Q: The target is a transposase, with this sequence: MPASMFSYTKTVLESVSFDPKLFSKEVEKAIKMLLPYELEQLVNWLYSFTTARPELKGCLAYVAE

The starting binder is a nanobody, numbered sequentially along its chain: EVQLVESGGGLVQPGRSLTLSCAASGFRLGLFLMGWYRQAPGKQRELVAAIHFSNINYADSVKGRFTISRDNAKNSIYLQMNSLRPEDTALYYCAKVGNILTKSFDVEEMAYWGQGTQVTVSS

This is the structural model for those sequences.
Amino acid sequence: MPASMFSYTKTVLESVSFDPKLFSKEVEKAIKMLLPYELEQLVNWLYSFTTARPELKGCLAYVAE
Amino acid sequence: EVQLVESGGGLVQPGRSLTLSCAASGFRLGLFLMGWYRQAPGKQRELVAAIHFSNINYADSVKGRFTISRDNAKNSIYLQMNSLRPEDTALYYCAKVGNILTKSFDVEEMAYWGQGTQVTVSS
């Protein structure tokens, strides 16, 4: 079954979430690859995913700057 | 570095219109919550309008009269102000949140501010 690029992106981000530096690097890569409406989905998902993960929330402070 | 430059303010009569522009540099504007805020003499700075992706929020006092918009190609946001009233007189600021994950448009959540553009509505 084909997966959306956003669904694939979530899977990758979950798999690297043990390492905040690698996680932020993969977020920056996704920002360059995803379509505009997928970026909204990504940001919303990141908000939810990092709610209980302050180390991941902190590493994203500088993404896309 | 992040820079926000407002323009388009002026002295206008009640009932007239103005368009404010905010040109951004140093970041990709379309990823972040951005907003217009205003401060009249003796008052606290307050939200006018905010935009983040498809989500737009207006202060009640401006709904139906003001429209926020975004042009990602120009890395800019705009505020179209129609049916201006004397109580709209204020210094208008463009502002950006500091974190891509911020969804709050509270004044306290804004990390970067322009220098402001004055709007004066008077006979």
């Amino acid at each position: 079954m084909p997966a959306s690029m956003f669904s694939y992106t979530k899977t990758v981000l979950e798999s690297v979430s043990f390492d905040p530096k690698l996680f932020s690097k993969e977020v920056e890569k996704a920002i360059k690859m995803l379509l505009p409406y997928e970026l909204e989905q990504l940001v919303n998902w990141l908000y939810s995913f990092t709610t209980a993960r302050p180390e991941l929330k902190g590493c994203l402070a500088y993404v896309a700057e | 570095e992040v820079q926000l430059v407002e323009s388009g303010g002026g002295l206008v009569q009640p009932g007239r219109s103005l368009t404010l522009s905010c040109a951004a540099s140093g970041f990709r504007l379309g990823l972040f919550l951005m907003g217009w805020y205003r401060q009249a003499p003796g008052k606290q700075r307050e939200l006018v309008a905010a935009i983040h992706f498809s989500n737009i929020n207006y202060a009640d006092s401006v709904k139906g009269r003001f429209t926020i918009s975004r042009d990602n190609a120009k890395n800019s946001i705009y505020l179209q102000m129609n049916s201006l009233r004397p109580e709209d007189t204020a210094l208008y600021y463009c502002a950006k949140v500091g974190n891509i994950l911020t969804k709050s448009f509270d004044v306290e959540e804004m990390a970067y501010w322009g220098q402001g553009t004055q709007v004066t509505v008077s006979s």

A: Every structure and binding effect described here is computed rather than measured.

Q: Is F53Y predicted to hurt the nanobody's binding?

A: Yes, it is predicted to hurt badly. In the starting design, Phe53 of the binder's CDR2 loop rests against the target's Leu39, Glu40 and Val43. With tyrosine, no reliable bound arrangement emerges. The only addition is a hydroxyl, which may be hard to accommodate against this largely nonpolar helical patch. The starting design remains the current lead.

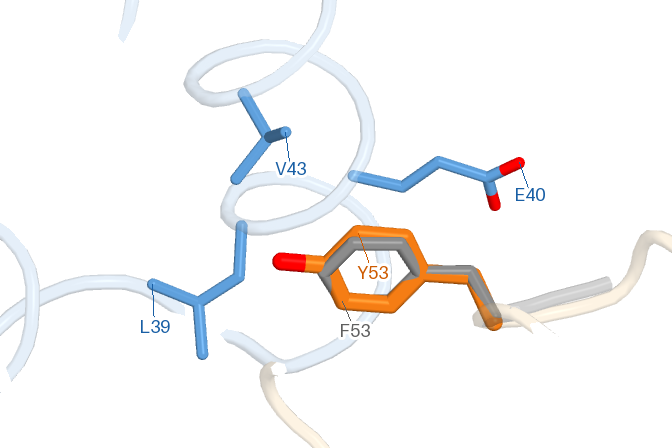
F53Y is overlaid on the earlier pose, with the old side chain gray, the new one orange, and target Leu39, Glu40 and Val43 blue. Dashes in these pictures mark polar contacts in a single prediction; the description keeps to bonds found in a majority of the models.

Q: Does the variant with H52F and S54Y retain less affinity than the current lead?

A: Yes, its predicted affinity is far lower. In CDR2, His52 only grazes target Val43, while Ser54 hydrogen-bonds to target Glu40. The variant cannot be placed on the target with confidence. Two larger rings might crowd the loop and displace that bond, but their effects cannot be separated.

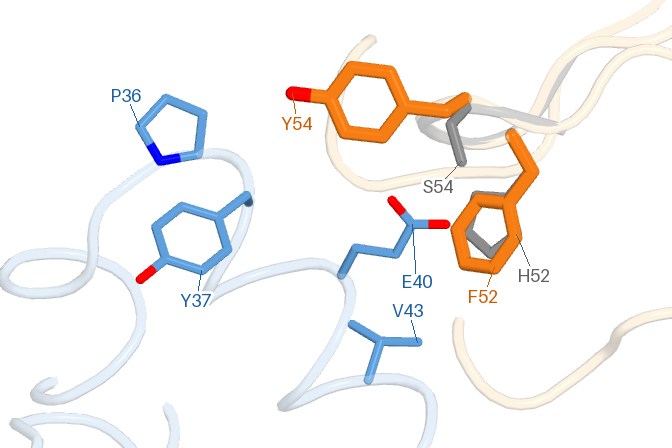
H52F and S54Y are overlaid on the earlier pose beside target Pro36, Tyr37, Glu40 and Val43.

Q: True or false: relative to the current lead, L101I would favor binding.

A: False; it is expected to disfavor binding strongly. Leu101, in CDR3, nestles against the target's Leu46, Tyr47 and Leu60, and isoleucine leaves the pose uncertain. It is just as hydrophobic but branches closer to the backbone, which suggests that shape matters here.

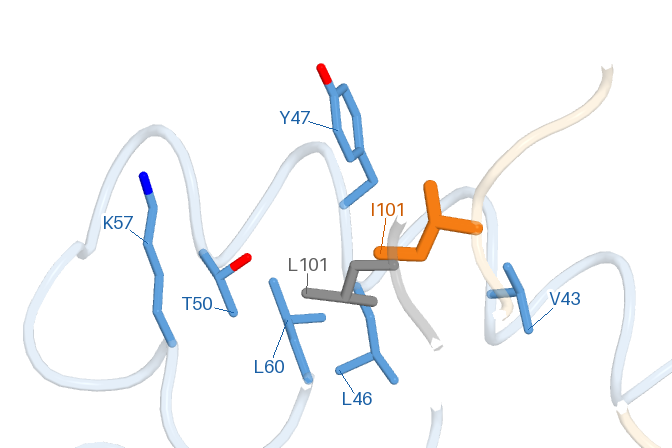
L101I is shown among target residues including Leu46, Tyr47 and Leu60.

Q: Does the L101W variant enhance binding?

A: No, it reduces predicted binding, though less severely than isoleucine. No dependable pose shows what replaces leucine's contacts. Tryptophan offers plenty of nonpolar surface, but its broad, rigid ring probably fits less well between the target's helices.

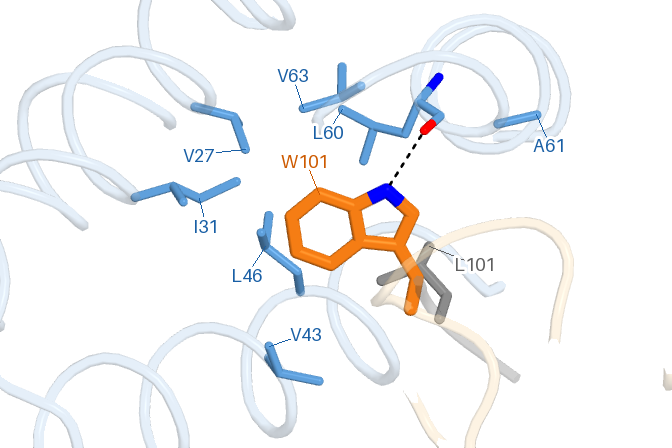
L101W is shown with target residues including Val27, Ile31, Leu46 and Leu60.

Q: Say whether N99Y together with L101N hurts or helps binding.

A: The pair hurts modelled binding greatly. In CDR3, Asn99 only brushes the target's Lys57, Leu60 and Ala61, whereas Leu101 makes close hydrophobic contacts. The variant has no trustworthy pose. Putting a polar amide in leucine's place is a plausible cause, although the tyrosine may contribute.

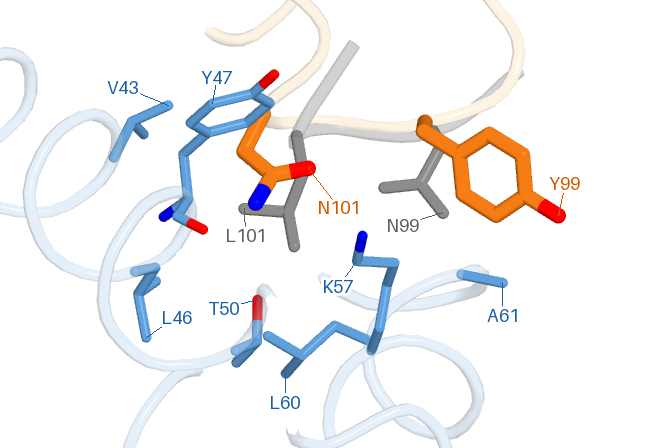
N99Y and L101N are overlaid on the earlier pose near target Leu46, Tyr47, Lys57, Leu60 and Ala61.

Q: Is the variant with G98K and N99D expected to keep, gain or lose binding?

A: It is likely to gain binding. In CDR3, Lys98 skims the target's Ala61 and Glu65, much as glycine does. Asp99 settles against Ala61, which asparagine hardly reaches, while the binder's Ile100 loses its packing against target Val43. The new charges might complement the target's Glu65 and Lys57, but neither forms a salt bridge, and neither replacement can be credited alone. Both are carried forward in the current lead.

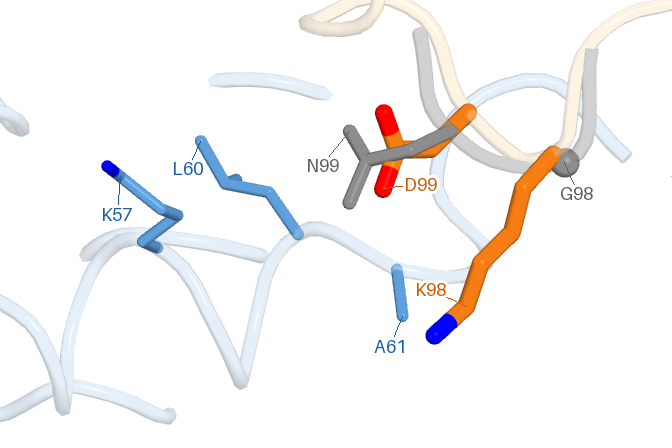
G98K and N99D are shown with target Lys57, Leu60 and Ala61.

Q: Does F53S hurt binding?

A: Yes, predicted binding falls sharply. Serine removes the ring that covers the target's Leu39, Glu40 and Val43, and the binder's placement becomes uncertain. A small polar side chain presumably cannot supply that packing.

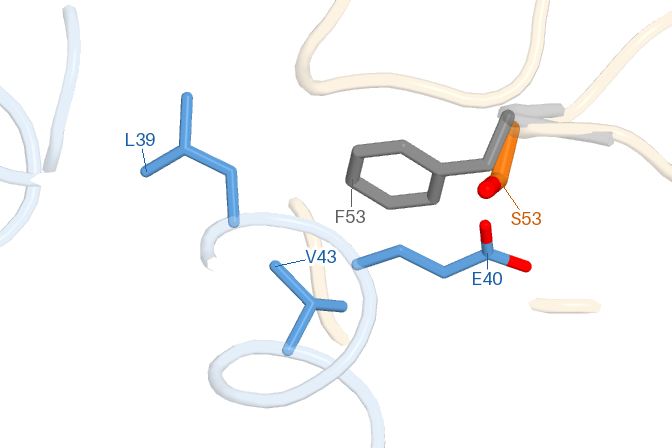
F53S is overlaid on the earlier pose beside target Leu39, Glu40 and Val43.

Q: Does the S54D variant retain less affinity than the current lead?

A: Yes, it is predicted to retain much less. The binder's Ser54 hydrogen-bonds to target Glu40, whereas aspartate yields no convincing complex. It lacks serine's donor hydroxyl and brings a negative charge next to the glutamate, so repulsion is a likely factor.

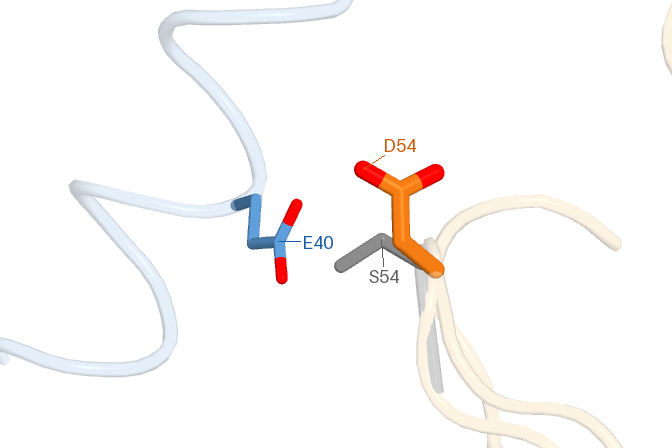
S54D is overlaid on the earlier pose next to target Glu40.

Q: True or false: S54G would favor binding over the current lead.

A: False; computed binding is far weaker. The hydrogen bond to target Glu40 gives way to a glancing contact, and the salt bridge between binder Lys96 and target Glu65 also disappears. Since glycine adds neither bulk nor charge, serine's hydroxyl seems useful in itself, although a more flexible loop could also play a part.

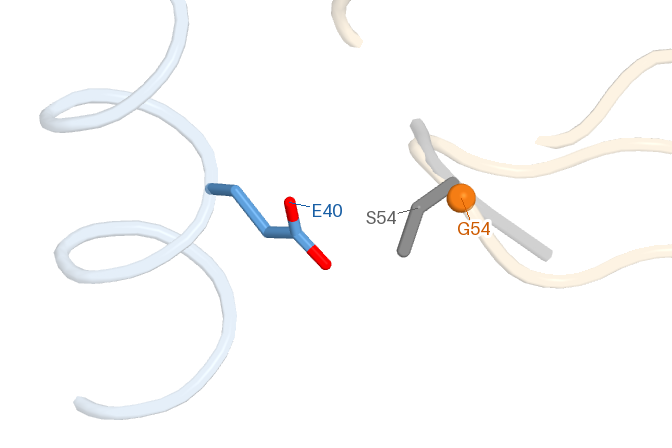
S54G is shown with target Glu40.

Q: Does the L101M variant enhance binding?

A: No, it greatly reduces predicted binding. In the current lead, Leu101 lies against the target's Leu46, Lys57 and Leu60; with methionine, the pose is unresolved. This longer, more flexible side chain is also hydrophobic, again suggesting a preference for leucine's particular shape.

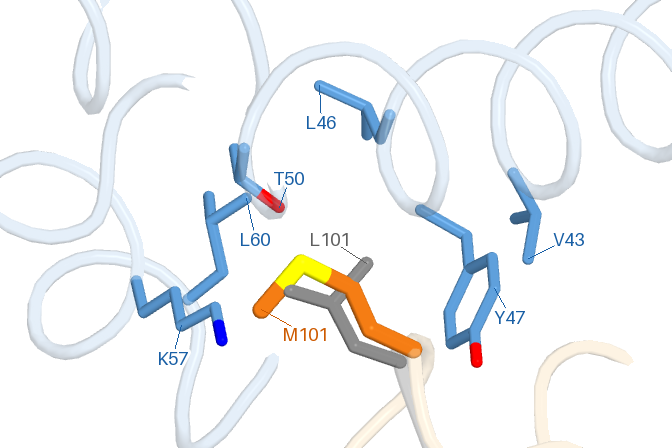
L101M is shown among target residues including Leu46, Lys57 and Leu60.

Q: Does combining H52L with K103V hurt or help?

A: It hurts predicted binding severely. The binder's His52 has only a marginal contact with target Val43, but Lys103 in CDR3 hydrogen-bonds to target Asn44 and leans on Tyr47. The variant cannot be positioned reliably. Valine is short and its side chain cannot hydrogen-bond, which could explain the loss, but H52L may share the blame.

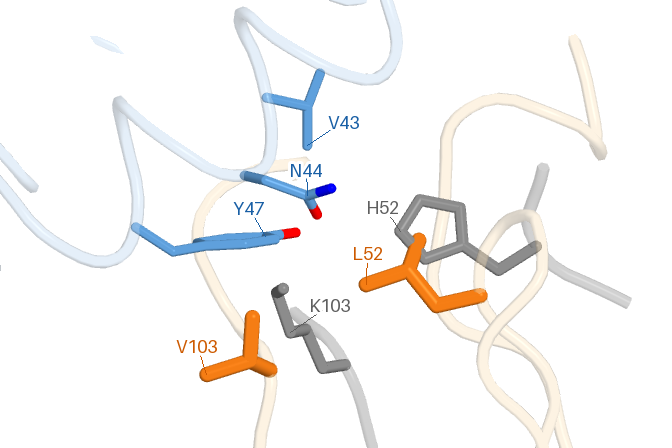
H52L and K103V are shown with target Val43, Asn44 and Tyr47.

Q: Should the variant with F32Y and H52S keep, gain or lose binding?

A: It is expected to lose a great deal. Phe32, in CDR1, sits against target Ala64 near the end of the chain, and His52 lies at the fringe of target Val43. No clear pose emerges after the replacements, so the contacts do not reveal which is responsible.

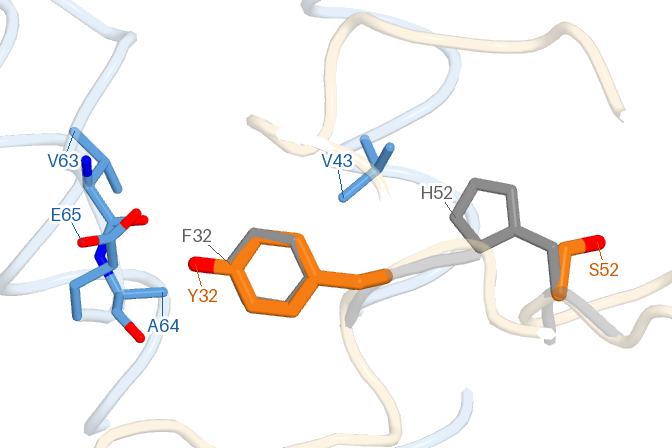
F32Y and H52S are overlaid on the earlier pose near target Val43, Val63, Ala64 and Glu65.

Q: Does F53N hurt binding?

A: Yes, modelled binding is much poorer. Phenylalanine's contacts with the target's Leu39, Glu40 and Val43 give way to an uncertain pose. Tyrosine, serine and asparagine differ widely in size but all add polarity, so this patch appears to prefer a wholly nonpolar partner.

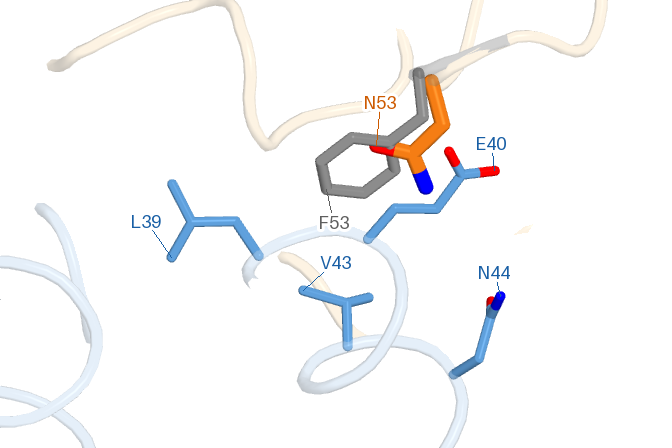
F53N is overlaid on the earlier pose beside target Leu39, Glu40, Val43 and Asn44.

Q: Does the variant with F32Y alone retain less affinity than the current lead?

A: Yes, its computed affinity is far lower. Tyr32 trades phenylalanine's packing against target Ala64 for a hydrogen bond to the backbone of target Val63. Meanwhile, binder Lys96 loses its salt bridge to target Glu65, and binder Leu101 its packing against target Lys57. Accommodating the hydroxyl may shift the binder, costing more than the new bond returns.

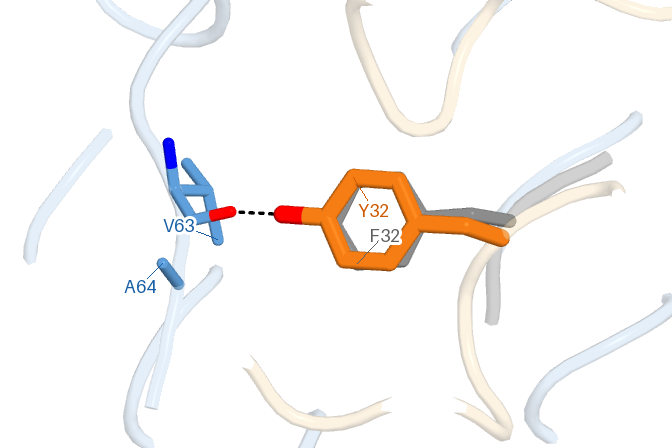
F32Y is shown with target Val63 and Ala64.

Q: True or false: relative to the current lead, K103R would favor binding.

A: True, predicted binding improves. Arg103 keeps lysine's hydrogen bond to target Asn44 and its contact with Tyr47. The binder's Leu101 regains its packing against Tyr47, although the salt bridge from Lys96 to target Glu65 is lost. Arginine preserves the reach and positive charge, and its flat guanidinium group may better suit a neighboring amide and aromatic ring. K103R joins the current lead.

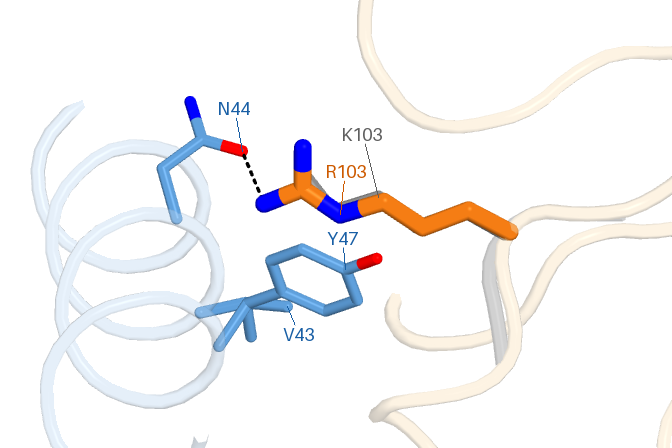
K103R is shown with target Val43, Asn44 and Tyr47.

Q: Does the T102V variant enhance binding?

A: Yes, it is predicted to enhance binding. Neither threonine nor valine at this CDR3 position touches the target consistently, so the effect looks indirect. Binder Phe27 now rests against target Glu65, Lys96 recovers its salt bridge to that residue, and Arg103 adds packing against target Asn44, while Leu101 loses its packing against Tyr47. Exchanging a hydroxyl for a methyl may adjust the loop's shape, though the contacts do not establish this. The replacement is kept.

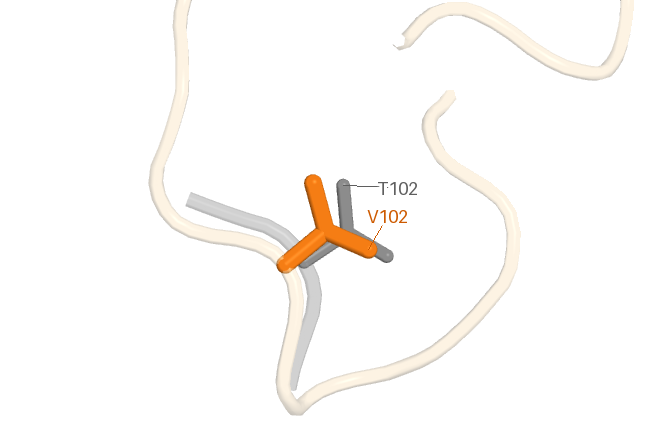
T102V is shown with no target residue near enough to be drawn.

Q: Which design is best overall?

A: The one carrying G98K, N99D, T102V and K103R is predicted to bind far better than the start, and its interface is modelled with confidence. Its sequence is: EVQLVESGGGLVQPGRSLTLSCAASGFRLGLFLMGWYRQAPGKQRELVAAIHFSNINYADSVKGRFTISRDNAKNSIYLQMNSLRPEDTALYYCAKVKDILVRSFDVEEMAYWGQGTQVTVSS

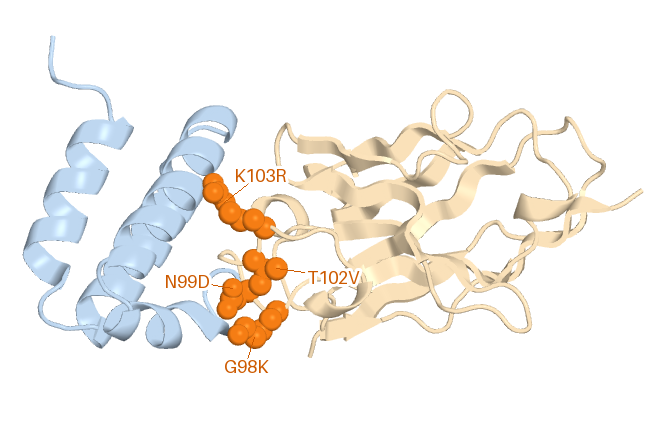
The final complex is shown with the target pale blue, the binder pale orange, and side chains that differ from the start as orange spheres.

Q: What does this target want from a binder?

A: The predictions favor two closely fitted hydrophobic anchors on the target's helices: phenylalanine at binder position 53, against Leu39, Glu40 and Val43, and leucine at 101, against Leu46, Lys57 and Leu60. Beside them, they favor a small hydrogen-bond donor, serine, at 54 for target Glu40, and arginine at 103 for target Asn44 and Tyr47.

The target's tail is held by binder Phe32 against Ala64, and by Phe27 and Lys96 against Glu65. Binder Leu31 covers target Ile31 and Leu39, while Arg28 hydrogen-bonds to the backbone of target Ile31 and Ala64, though of these binder residues only Phe32 is varied. Within CDR3, the predictions also prefer Lys98 and Asp99 as a pair, and valine at 102.

They disfavor added polarity at 32 or 53, even a single hydroxyl, an acid or glycine at 54, and isoleucine, methionine or tryptophan at 101. The predicted gains come from keeping the anchors intact and adjusting the CDR3 residues around Leu101.